# Fitting a helical binder to a charged enzyme surface

How does a small helical protein hold on to a surface made of exposed strands and loops rich in arginine and lysine? Such long, charged side chains are flexible and well solvated, so a binder has to repay the cost of pinning them down and displacing their water. That was the problem posed by this site on a nitroreductase family deazaflavin-dependent oxidoreductase from a Deltaproteobacteria bacterium.

The target sequence: MSRLKPHPIFTPMNLKEGSSVVAHLTTIGRKTGQPRTVELRFVYYRGRFYASSSRVQGKHWCQNMLKNPAVEMKVKGETVACIATRVTDDDLRTEILTSRASPRDMDRVVFEIKPRS

The starting design, a 72-residue minibinder: QSYEELFDLLMPVVEKKLASMPFKSPAARQRARNRLMGKIEDFLQDYQAAAKRGEEMSAEALAAKFEALIAQ

Modelled complex:
């Protein structure tokens, strides 16, 4: 975690490092091209939001992000253009999934939602 | 009803389910708890879709439906 460089766009929101944050994620529908919004619980670290799923094949937001990583996050009323990527770093993945604020199973796929600069 | 309120509504159902199950170790109990928390998220995502279609339900009905879902 200490190797992540902070992204300042969420700093004014005063979000606590390692906390869980409920926010809206909007993805581009992979079949329709239409925006699809879901409310999820994220882990917040260093200006980035992390979400996970064990049902990637059955989740529209997962499939949409794998097809088109351009997403939007709406957090505390602010909409921010972001890029969604799958987390492949094992240490980061473990830290997210063992987060005290939002612990999950270790076999889940983790996505990083990072602001576009 | 906010997402946080709905999540908090369903956590007691998870704890009740865990209390009804035998576990070989504290680690096994924690893994089951983590799995059930993920089921809350899946369930609430499905509910959000239903609520947008006008299929809202009371807190009591929602909790009962979730409890039935995880009764396996």
């Amino acid at each position: 975690m200490s190797r992540l460089k902070p992204h300042p766009i969420f700093t004014p929101m005063n979000l606590k490092e390692g906390s869980s944050v409920v926010a809206h994620l909007t993805t581009i529908g992979r079949k329709t091209g239409q925006p699809r919004t879901v409310e999820l619980r994220f882990v917040y670290y260093r200006g980035r939001f992390y979400a996970s799923s064990s049902r990637v094949q059955g989740k529209h937001w997962c499939q949409n992000m794998l097809k088109n990583p351009a997403v939007e996050m709406k957090v505390k009323g602010e909409t921010v253009a972001c890029i969604a990527t799958r987390v492949t770093d094992d240490d980061l993945r473990t830290e997210i999934l063992t987060s005290r604020a939002s612990p999950r199973d270790m076999d889940r796929v983790v996505f990083e939602i990072k602001p576009r600069s | 009803q906010s997402y946080e309120e709905l999540f908090d509504l369903l956590m007691p159902v998870v704890e009740k389910k865990l209390a009804s199950m035998p576990f070989k170790s504290p680690a096994a109990r924690q893994r089951a708890r983590n799995r059930l928390m993920g089921k809350i998220e899946d369930f609430l995502q499905d509910y959000q879709a239903a609520a947008k279609r006008g299929e809202e339900m009371s807190a009591e009905a929602l909790a009962a439906k979730f409890e039935a879902l995880i009764a396996q």

All the structures and binding effects described here were computed, not measured. Every substitution was made in the binder, and each mutant was built from the running best and compared with it.

## 1. Arg35Lys

Arg35, on the binder's second helix, only grazed the target's Asp105. Replacing it with lysine left predicted binding essentially unchanged. Lys35 packed against Asp105, while the salt bridge to target Lys59 passed from binder Asp42 to Asp46, and Asp42 also lost its bridge to target Arg55. Either positive side chain seemed acceptable, and the starting design remained the running best.

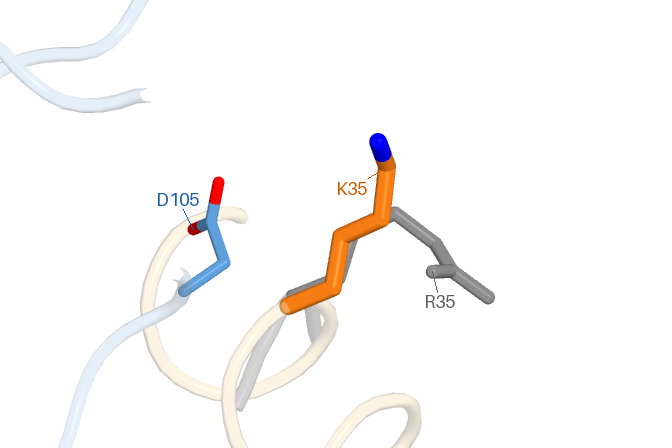
Arg35Lys beside target Asp105, with the old side chain in gray, the new one in orange and target residues in blue. Each close-up shows one of several predicted models, with close polar atoms joined by dashes; the text goes by what most predictions agree on, which may be fewer bonds.

## 2. Asn34Tyr, Glu41Gly and Asp42Trp

Along the second helix, Asn34 lay against target Pro103 and Arg104 and hydrogen-bonded to the latter's backbone. Glu41 formed salt bridges with target Arg104 and Arg108, and Asp42 with Arg55 and Lys59. The triple mutant was predicted to bind worse and was dropped. It had no reliable docked position. Removing two carboxylates from a basic patch was a plausible cause, though the added bulk or a helix-loosening glycine could also have contributed.

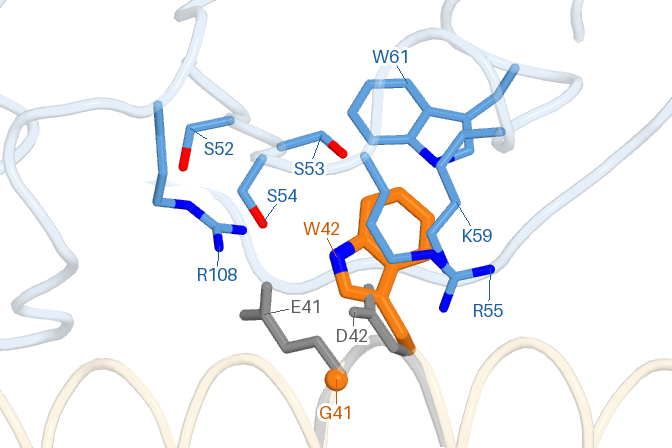
Asp42Trp and Glu41Gly laid onto the earlier pose, near target Arg55, Lys59, Trp61 and Arg108.

## 3. Glu41Tyr and Gln48Tyr

Besides Glu41, with its arginine partners, this mutant changed Gln48, which rested on target Glu39 and hydrogen-bonded to its backbone at an exposed strand. Predicted affinity was far lower, and the pair was discarded. The model could not place this binder with confidence. Tyrosine probably imitated neither a carboxylate nor a slim amide well, but the two effects could not be separated.

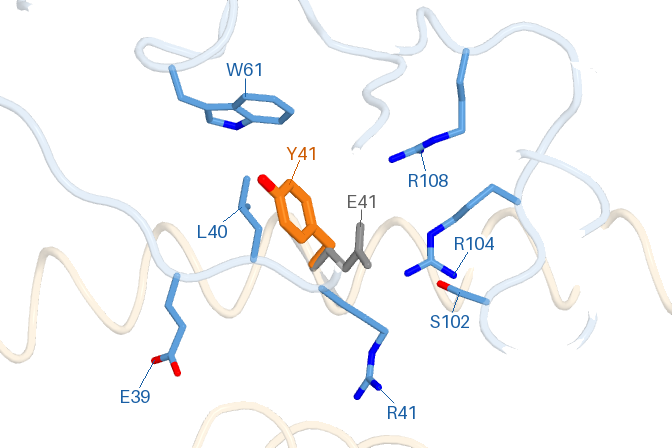
Glu41Tyr overlaid on the earlier pose, among target Arg41, Arg104 and Arg108.

## 4. Ala49Glu

Ala49, farther along the second helix, made no steady contact with the target. With glutamate there, the mutant was predicted to bind better and became the running best. Glu49 reached target Arg36 and formed a salt bridge, apparently recruiting a charge beyond the reach of a methyl group. Nearby, binder Asp46 gained a salt bridge to target Lys59, and Asp42 gave up its bridges to Arg55 and Lys59.

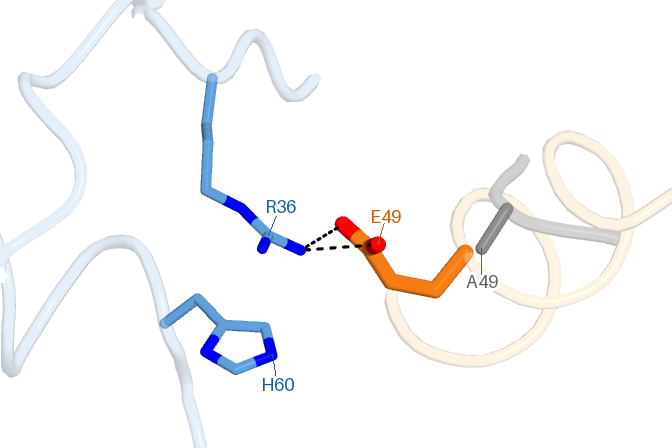
Ala49Glu with target Arg36 and His60.

## 5. Lys52Asp

Binder Lys52 donated a hydrogen bond to the backbone of target Thr37. Reversing its charge was expected to reduce affinity, so lysine stayed. Asp52 paired with target Arg36, but binder Glu49 lost that same partner, and the backbone bond disappeared. Despite some gains elsewhere, the mutant seemed to have sacrificed a useful bond merely to move a salt bridge.

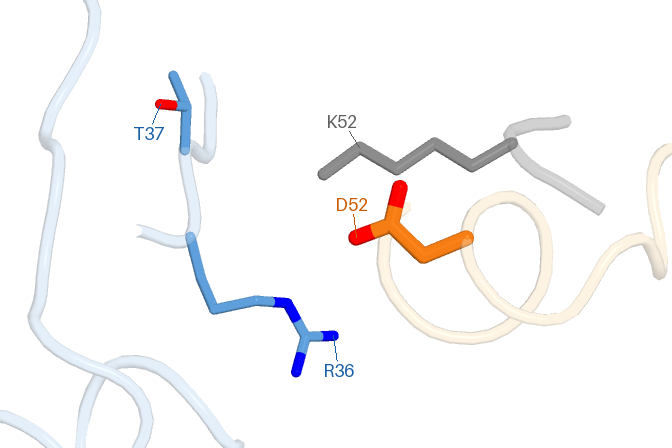
Lys52Asp near target Arg36 and Thr37.

## 6. Glu4Phe, Phe7Arg and Asp42Thr

On the first helix, Glu4 packed against target Val22 and Phe7 brushed target Arg41. On the second, Asp42 lay against target Arg55 and Lys59, with its backbone hydrogen-bonded to the lysine. Predicted binding was sharply reduced, and the mutant was set aside. No dependable complex emerged. Removing two acids and adding an arginine may have made the binder a poor electrostatic match for this site.

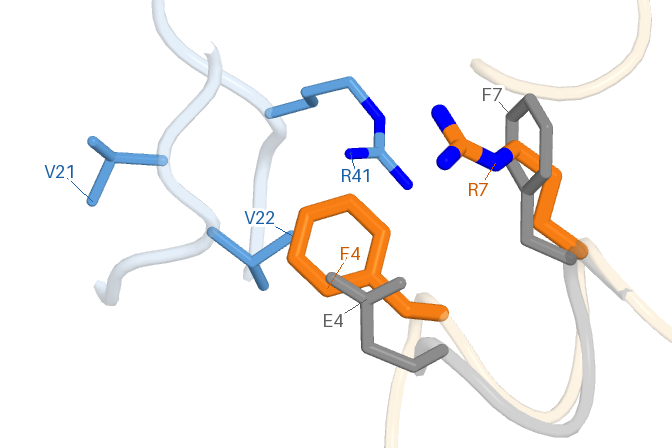
Glu4Phe and Phe7Arg placed on the earlier pose, beside target Val21, Val22 and Arg41.

## 7. Glu4Phe

Here Glu4, the neighbor of target Val22, was replaced alone. The mutant was predicted to bind worse and was not kept. Phe4 still packed on Val22, and binder Glu49 picked up contact with target His60, so the contacts did not explain the decline. Perhaps a position so near target Arg41 suited a polar group better than an aromatic ring.

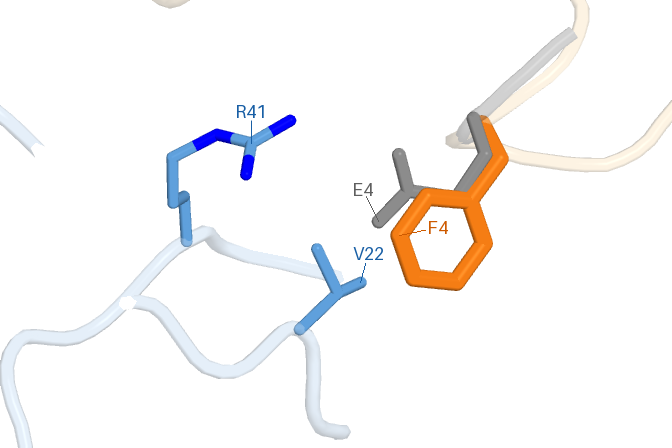
Glu4Phe with target Val22 and Arg41.

## 8. Gln45Met and Gln48Arg

Binder Gln45 packed against target Leu40 and Lys59 and hydrogen-bonded to Trp61, while Gln48 held the backbone of target Glu39. Substituting both was expected to reduce affinity greatly, and both glutamines were retained. Met45 packed on Leu40 and Trp61, and Arg48 formed a salt bridge with Glu39, but neither preserved the glutamine's hydrogen bond. Those directional bonds were probably worth more than their replacements.

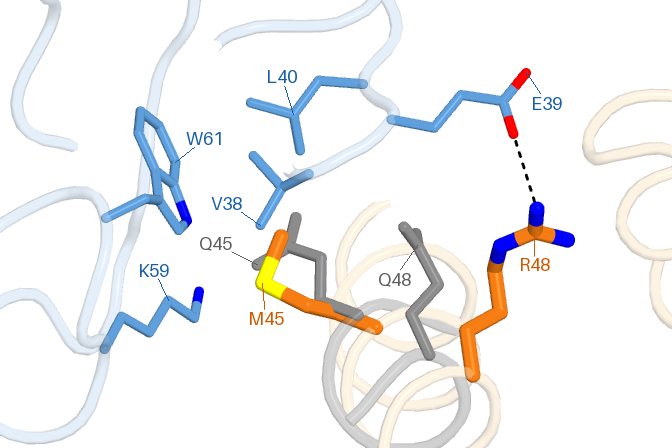
Gln45Met and Gln48Arg facing target Glu39, Leu40, Lys59 and Trp61.

## 9. Phe7Leu, Gln45Arg and Glu49Lys

Phe7 made only glancing contact with target Arg41, Gln45 bonded to target Trp61, and Glu49 paired with target Arg36. This combination was predicted to bind far worse and went no further. Its placement on the target was uncertain. New positive charges facing target Lys59 and Arg36 offered a likely explanation, although no substitution was tested separately.

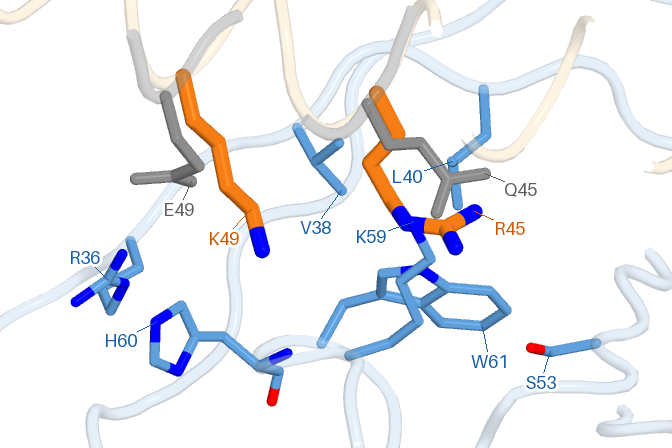
Gln45Arg and Glu49Lys superimposed on the earlier pose, near target Arg36, Lys59, His60 and Trp61.

## 10. Tyr3Glu, Arg35His and Gln48Thr

Tyr3 covered target Val22 and Glu39, Arg35 leaned on target Asp105, and Gln48 bonded to the Glu39 backbone. Predicted affinity was lower, so the running best stood. Glu3 gained a salt bridge to target Arg41 and His35 a hydrogen bond to Asp105, but Thr48 scarcely reached target Val38 and Glu39. Losing the glutamine's grip, or the tyrosine's ring, may have outweighed those additions.

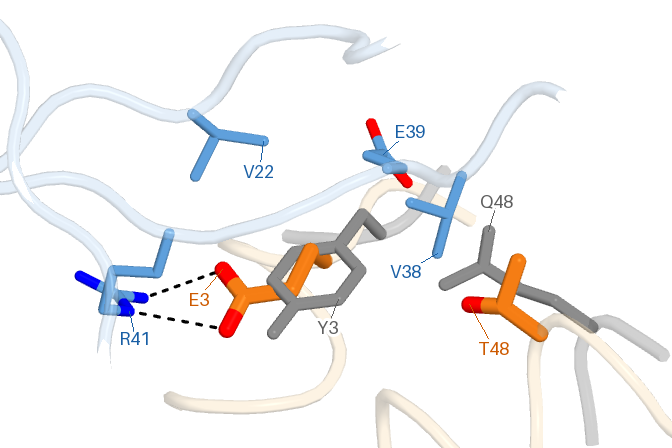
Tyr3Glu and Gln48Thr with target Val22, Val38, Glu39 and Arg41.

## 11. Glu4Asn and Asp42Glu

Glu4 sat against target Val22, and Asp42 against target Arg55 and Lys59. Predicted binding improved, and this double mutant became the running best. Asn4 hydrogen-bonded to target Arg41. Glu42 kept the aspartate's contacts, added hydrogen bonds to target Ser53 and the backbone of Ser54, and formed a salt bridge with Arg108. One extra methylene apparently carried the carboxylate deeper into this polar site, though either substitution could have supplied the gain.

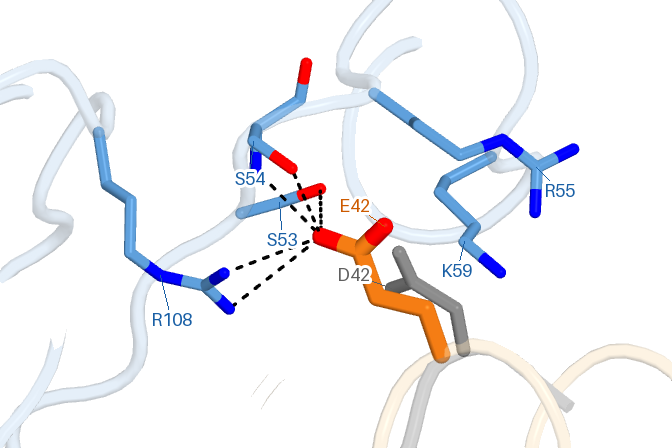
Asp42Glu among target Ser53, Ser54, Arg55, Lys59 and Arg108.

## 12. Gln48Ser

Gln48 still packed on target Glu39 and bonded to its backbone. Shortening it to serine, with nothing else changed, made predicted affinity far lower, and glutamine was kept. Ser48 had no persistent contact with the target. This isolated the position's importance and suggested that it needed glutamine's reach to lie against the strand while bonding to it.

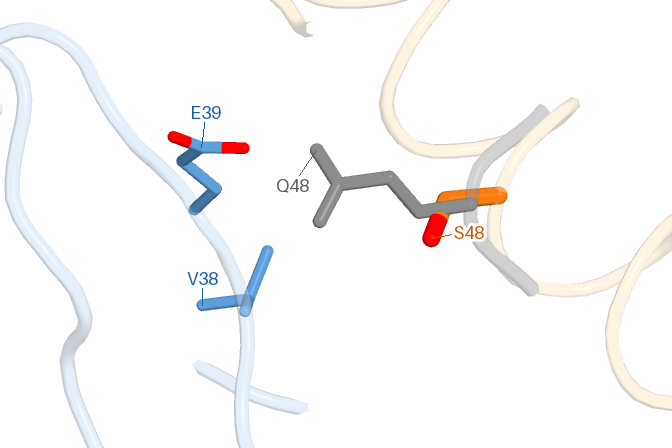
Gln48Ser opposite target Val38 and Glu39.

## 13. Glu41Asp, Gln48Arg and Glu49His

Binder Glu41 now bridged target Arg41 and Arg104, Gln48 held target Glu39, and Glu49 paired with target Arg36. The mutant was predicted to bind much worse and was rejected. It yielded no trustworthy binding geometry. Losing Gln48 might have been enough, but shortening one acid and removing another could have added to the cost.

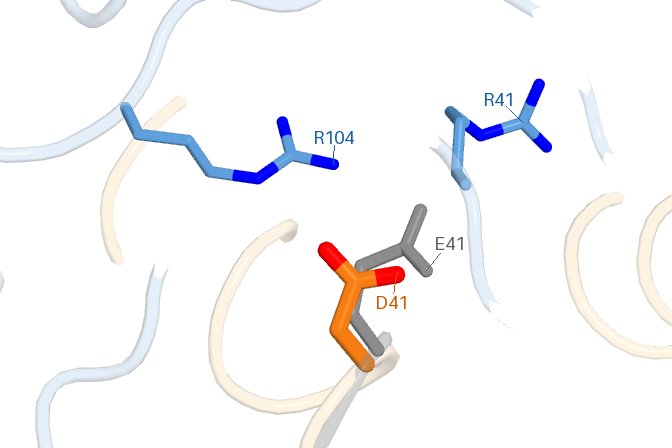
Glu41Asp laid onto the earlier pose, with target Arg41 and Arg104.

## 14. Asn4Glu, Glu42Asp and Glu49Val

Asn4 bonded to target Arg41, Glu42 engaged target Ser53, Ser54 and Arg108, and Glu49 paired with target Arg36. Together the substitutions were expected to reduce affinity severely, and none was adopted. Glu4 returned to target Val22, and Val49 made no steady contact. Asp42 formed a salt bridge with target Lys59 but lost the serines and Arg108. The mutant had, in effect, undone the polar contacts acquired so far.

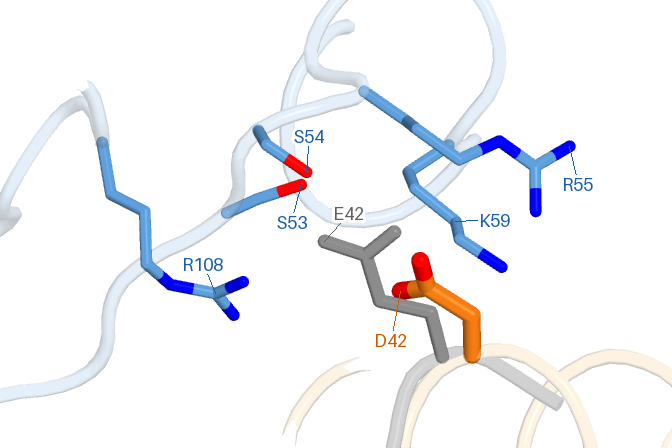
Glu42Asp with target Ser53, Ser54, Arg55, Lys59 and Arg108.

## 15. Arg35Lys and Glu42Asp

Arg35 packed on target Asp105, while Glu42 reached into the loop around target Ser54. Predicted binding was reduced, leaving the running best in place. Lys35 only skimmed Asp105. Asp42 still reached target Ser54 and Arg108, but lacked the bonds to Ser53 and the Ser54 backbone. Since Arg35Lys alone had been neutral in the starting design, the shorter acid was the likelier cause.

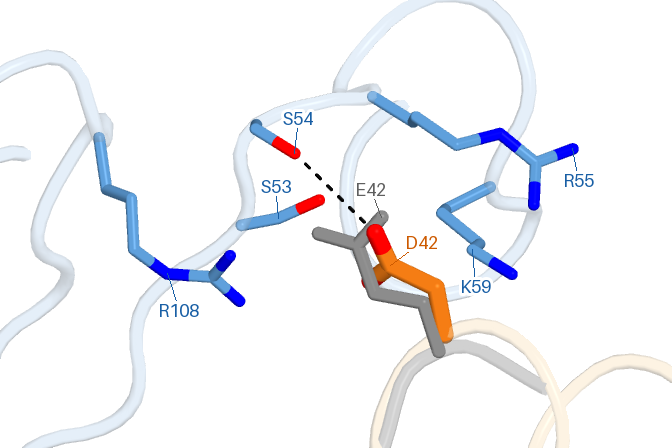
Glu42Asp beside target Ser53, Ser54 and Arg108.

## 16. Leu9Ala, Arg35Ser and Met37Glu

Leu9, on the first helix, had no steady target contact. Arg35 rested on target Asp105, and Met37 just brushed target Arg104. These substitutions were expected to enhance affinity, and all three entered the running best. Ser35 hydrogen-bonded to Asp105, Ala9 remained out of contact, and Glu37 still only brushed Arg104. Some packing on target Arg41 and Arg104 was lost. The new bond or a more negative net charge may have helped, but no single substitution could be credited.

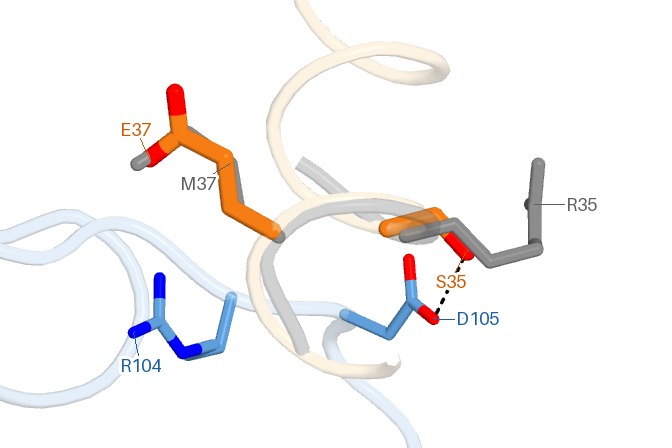
Arg35Ser and Met37Glu near target Arg104 and Asp105.

## 17. Glu42Asp and Gln48Ser

Glu42 bonded to target Ser53 and Ser54 and formed salt bridges with Lys59 and Arg108, while Gln48 lay along target Glu39. Shortening both left predicted affinity far lower, and the mutant was not carried forward. Asp42 lost Ser53, the Ser54 backbone and the Lys59 salt bridge. Ser48 did bond to the Glu39 backbone this time, but without glutamine's packing, and binder Lys52 lost its bond to target Thr37. Preserving the hydrogen bond at position 48 was evidently not enough.

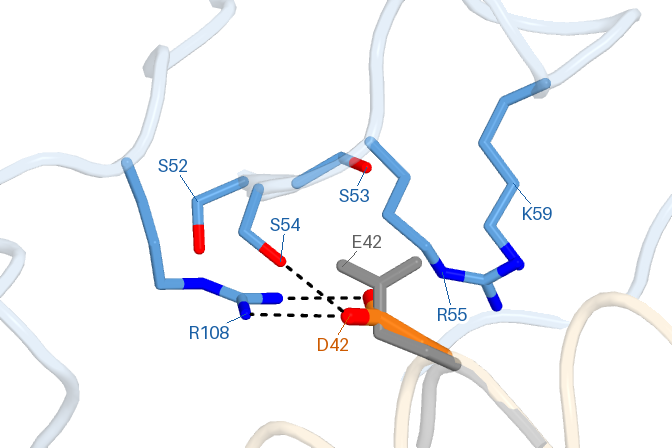
Glu42Asp with target Ser53, Ser54, Lys59 and Arg108.

## What this target wants from a binder

The best design overall was mutant 16, which combined Glu4Asn, Leu9Ala, Arg35Ser, Met37Glu, Asp42Glu and Ala49Glu. It was predicted to bind far better than the starting design, with a confidently modelled interface.

Its sequence: QSYNELFDALMPVVEKKLASMPFKSPAARQRARNSLEGKIEEFLQDYQEAAKRGEEMSAEALAAKFEALIAQ

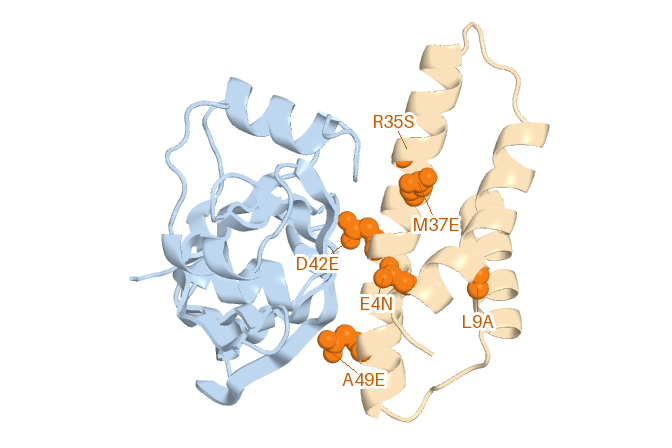
The whole final complex, with the target in pale blue, the binder in pale orange and side chains that differ from the start as orange spheres.

The predictions favored a second helix that presented acids to the target's basic loops. Binder Glu41 paired with target Arg41 and Arg104, and Asp46 with Arg55 and Lys59. Position 42 appeared to need glutamate's length, since aspartate never bonded to target Ser53. Glutamate was also favored over alanine at 49, although in the final model it packed on target His60 and no longer bridged Arg36.

Farther along that helix, the predictions favored long hydrogen-bonding side chains: Gln45 for target Trp61, Gln48 for the Glu39 backbone and Lys52 for the Thr37 backbone. Every mutant that replaced Gln48 was predicted to bind worse. At the margins, Tyr3 covered target Val22 and Glu39, Asn34 touched Pro103, and the small polar Asn4 and Ser35 bonded to target Arg41 and Asp105, though their benefits were never isolated.

The predictions argued against shortening residues 42 or 48, an aromatic ring at 4, and combinations that stripped acids from the interface or added positive charge to it. They also disfavored trading a hydrogen bond to the target's backbone for a new salt bridge.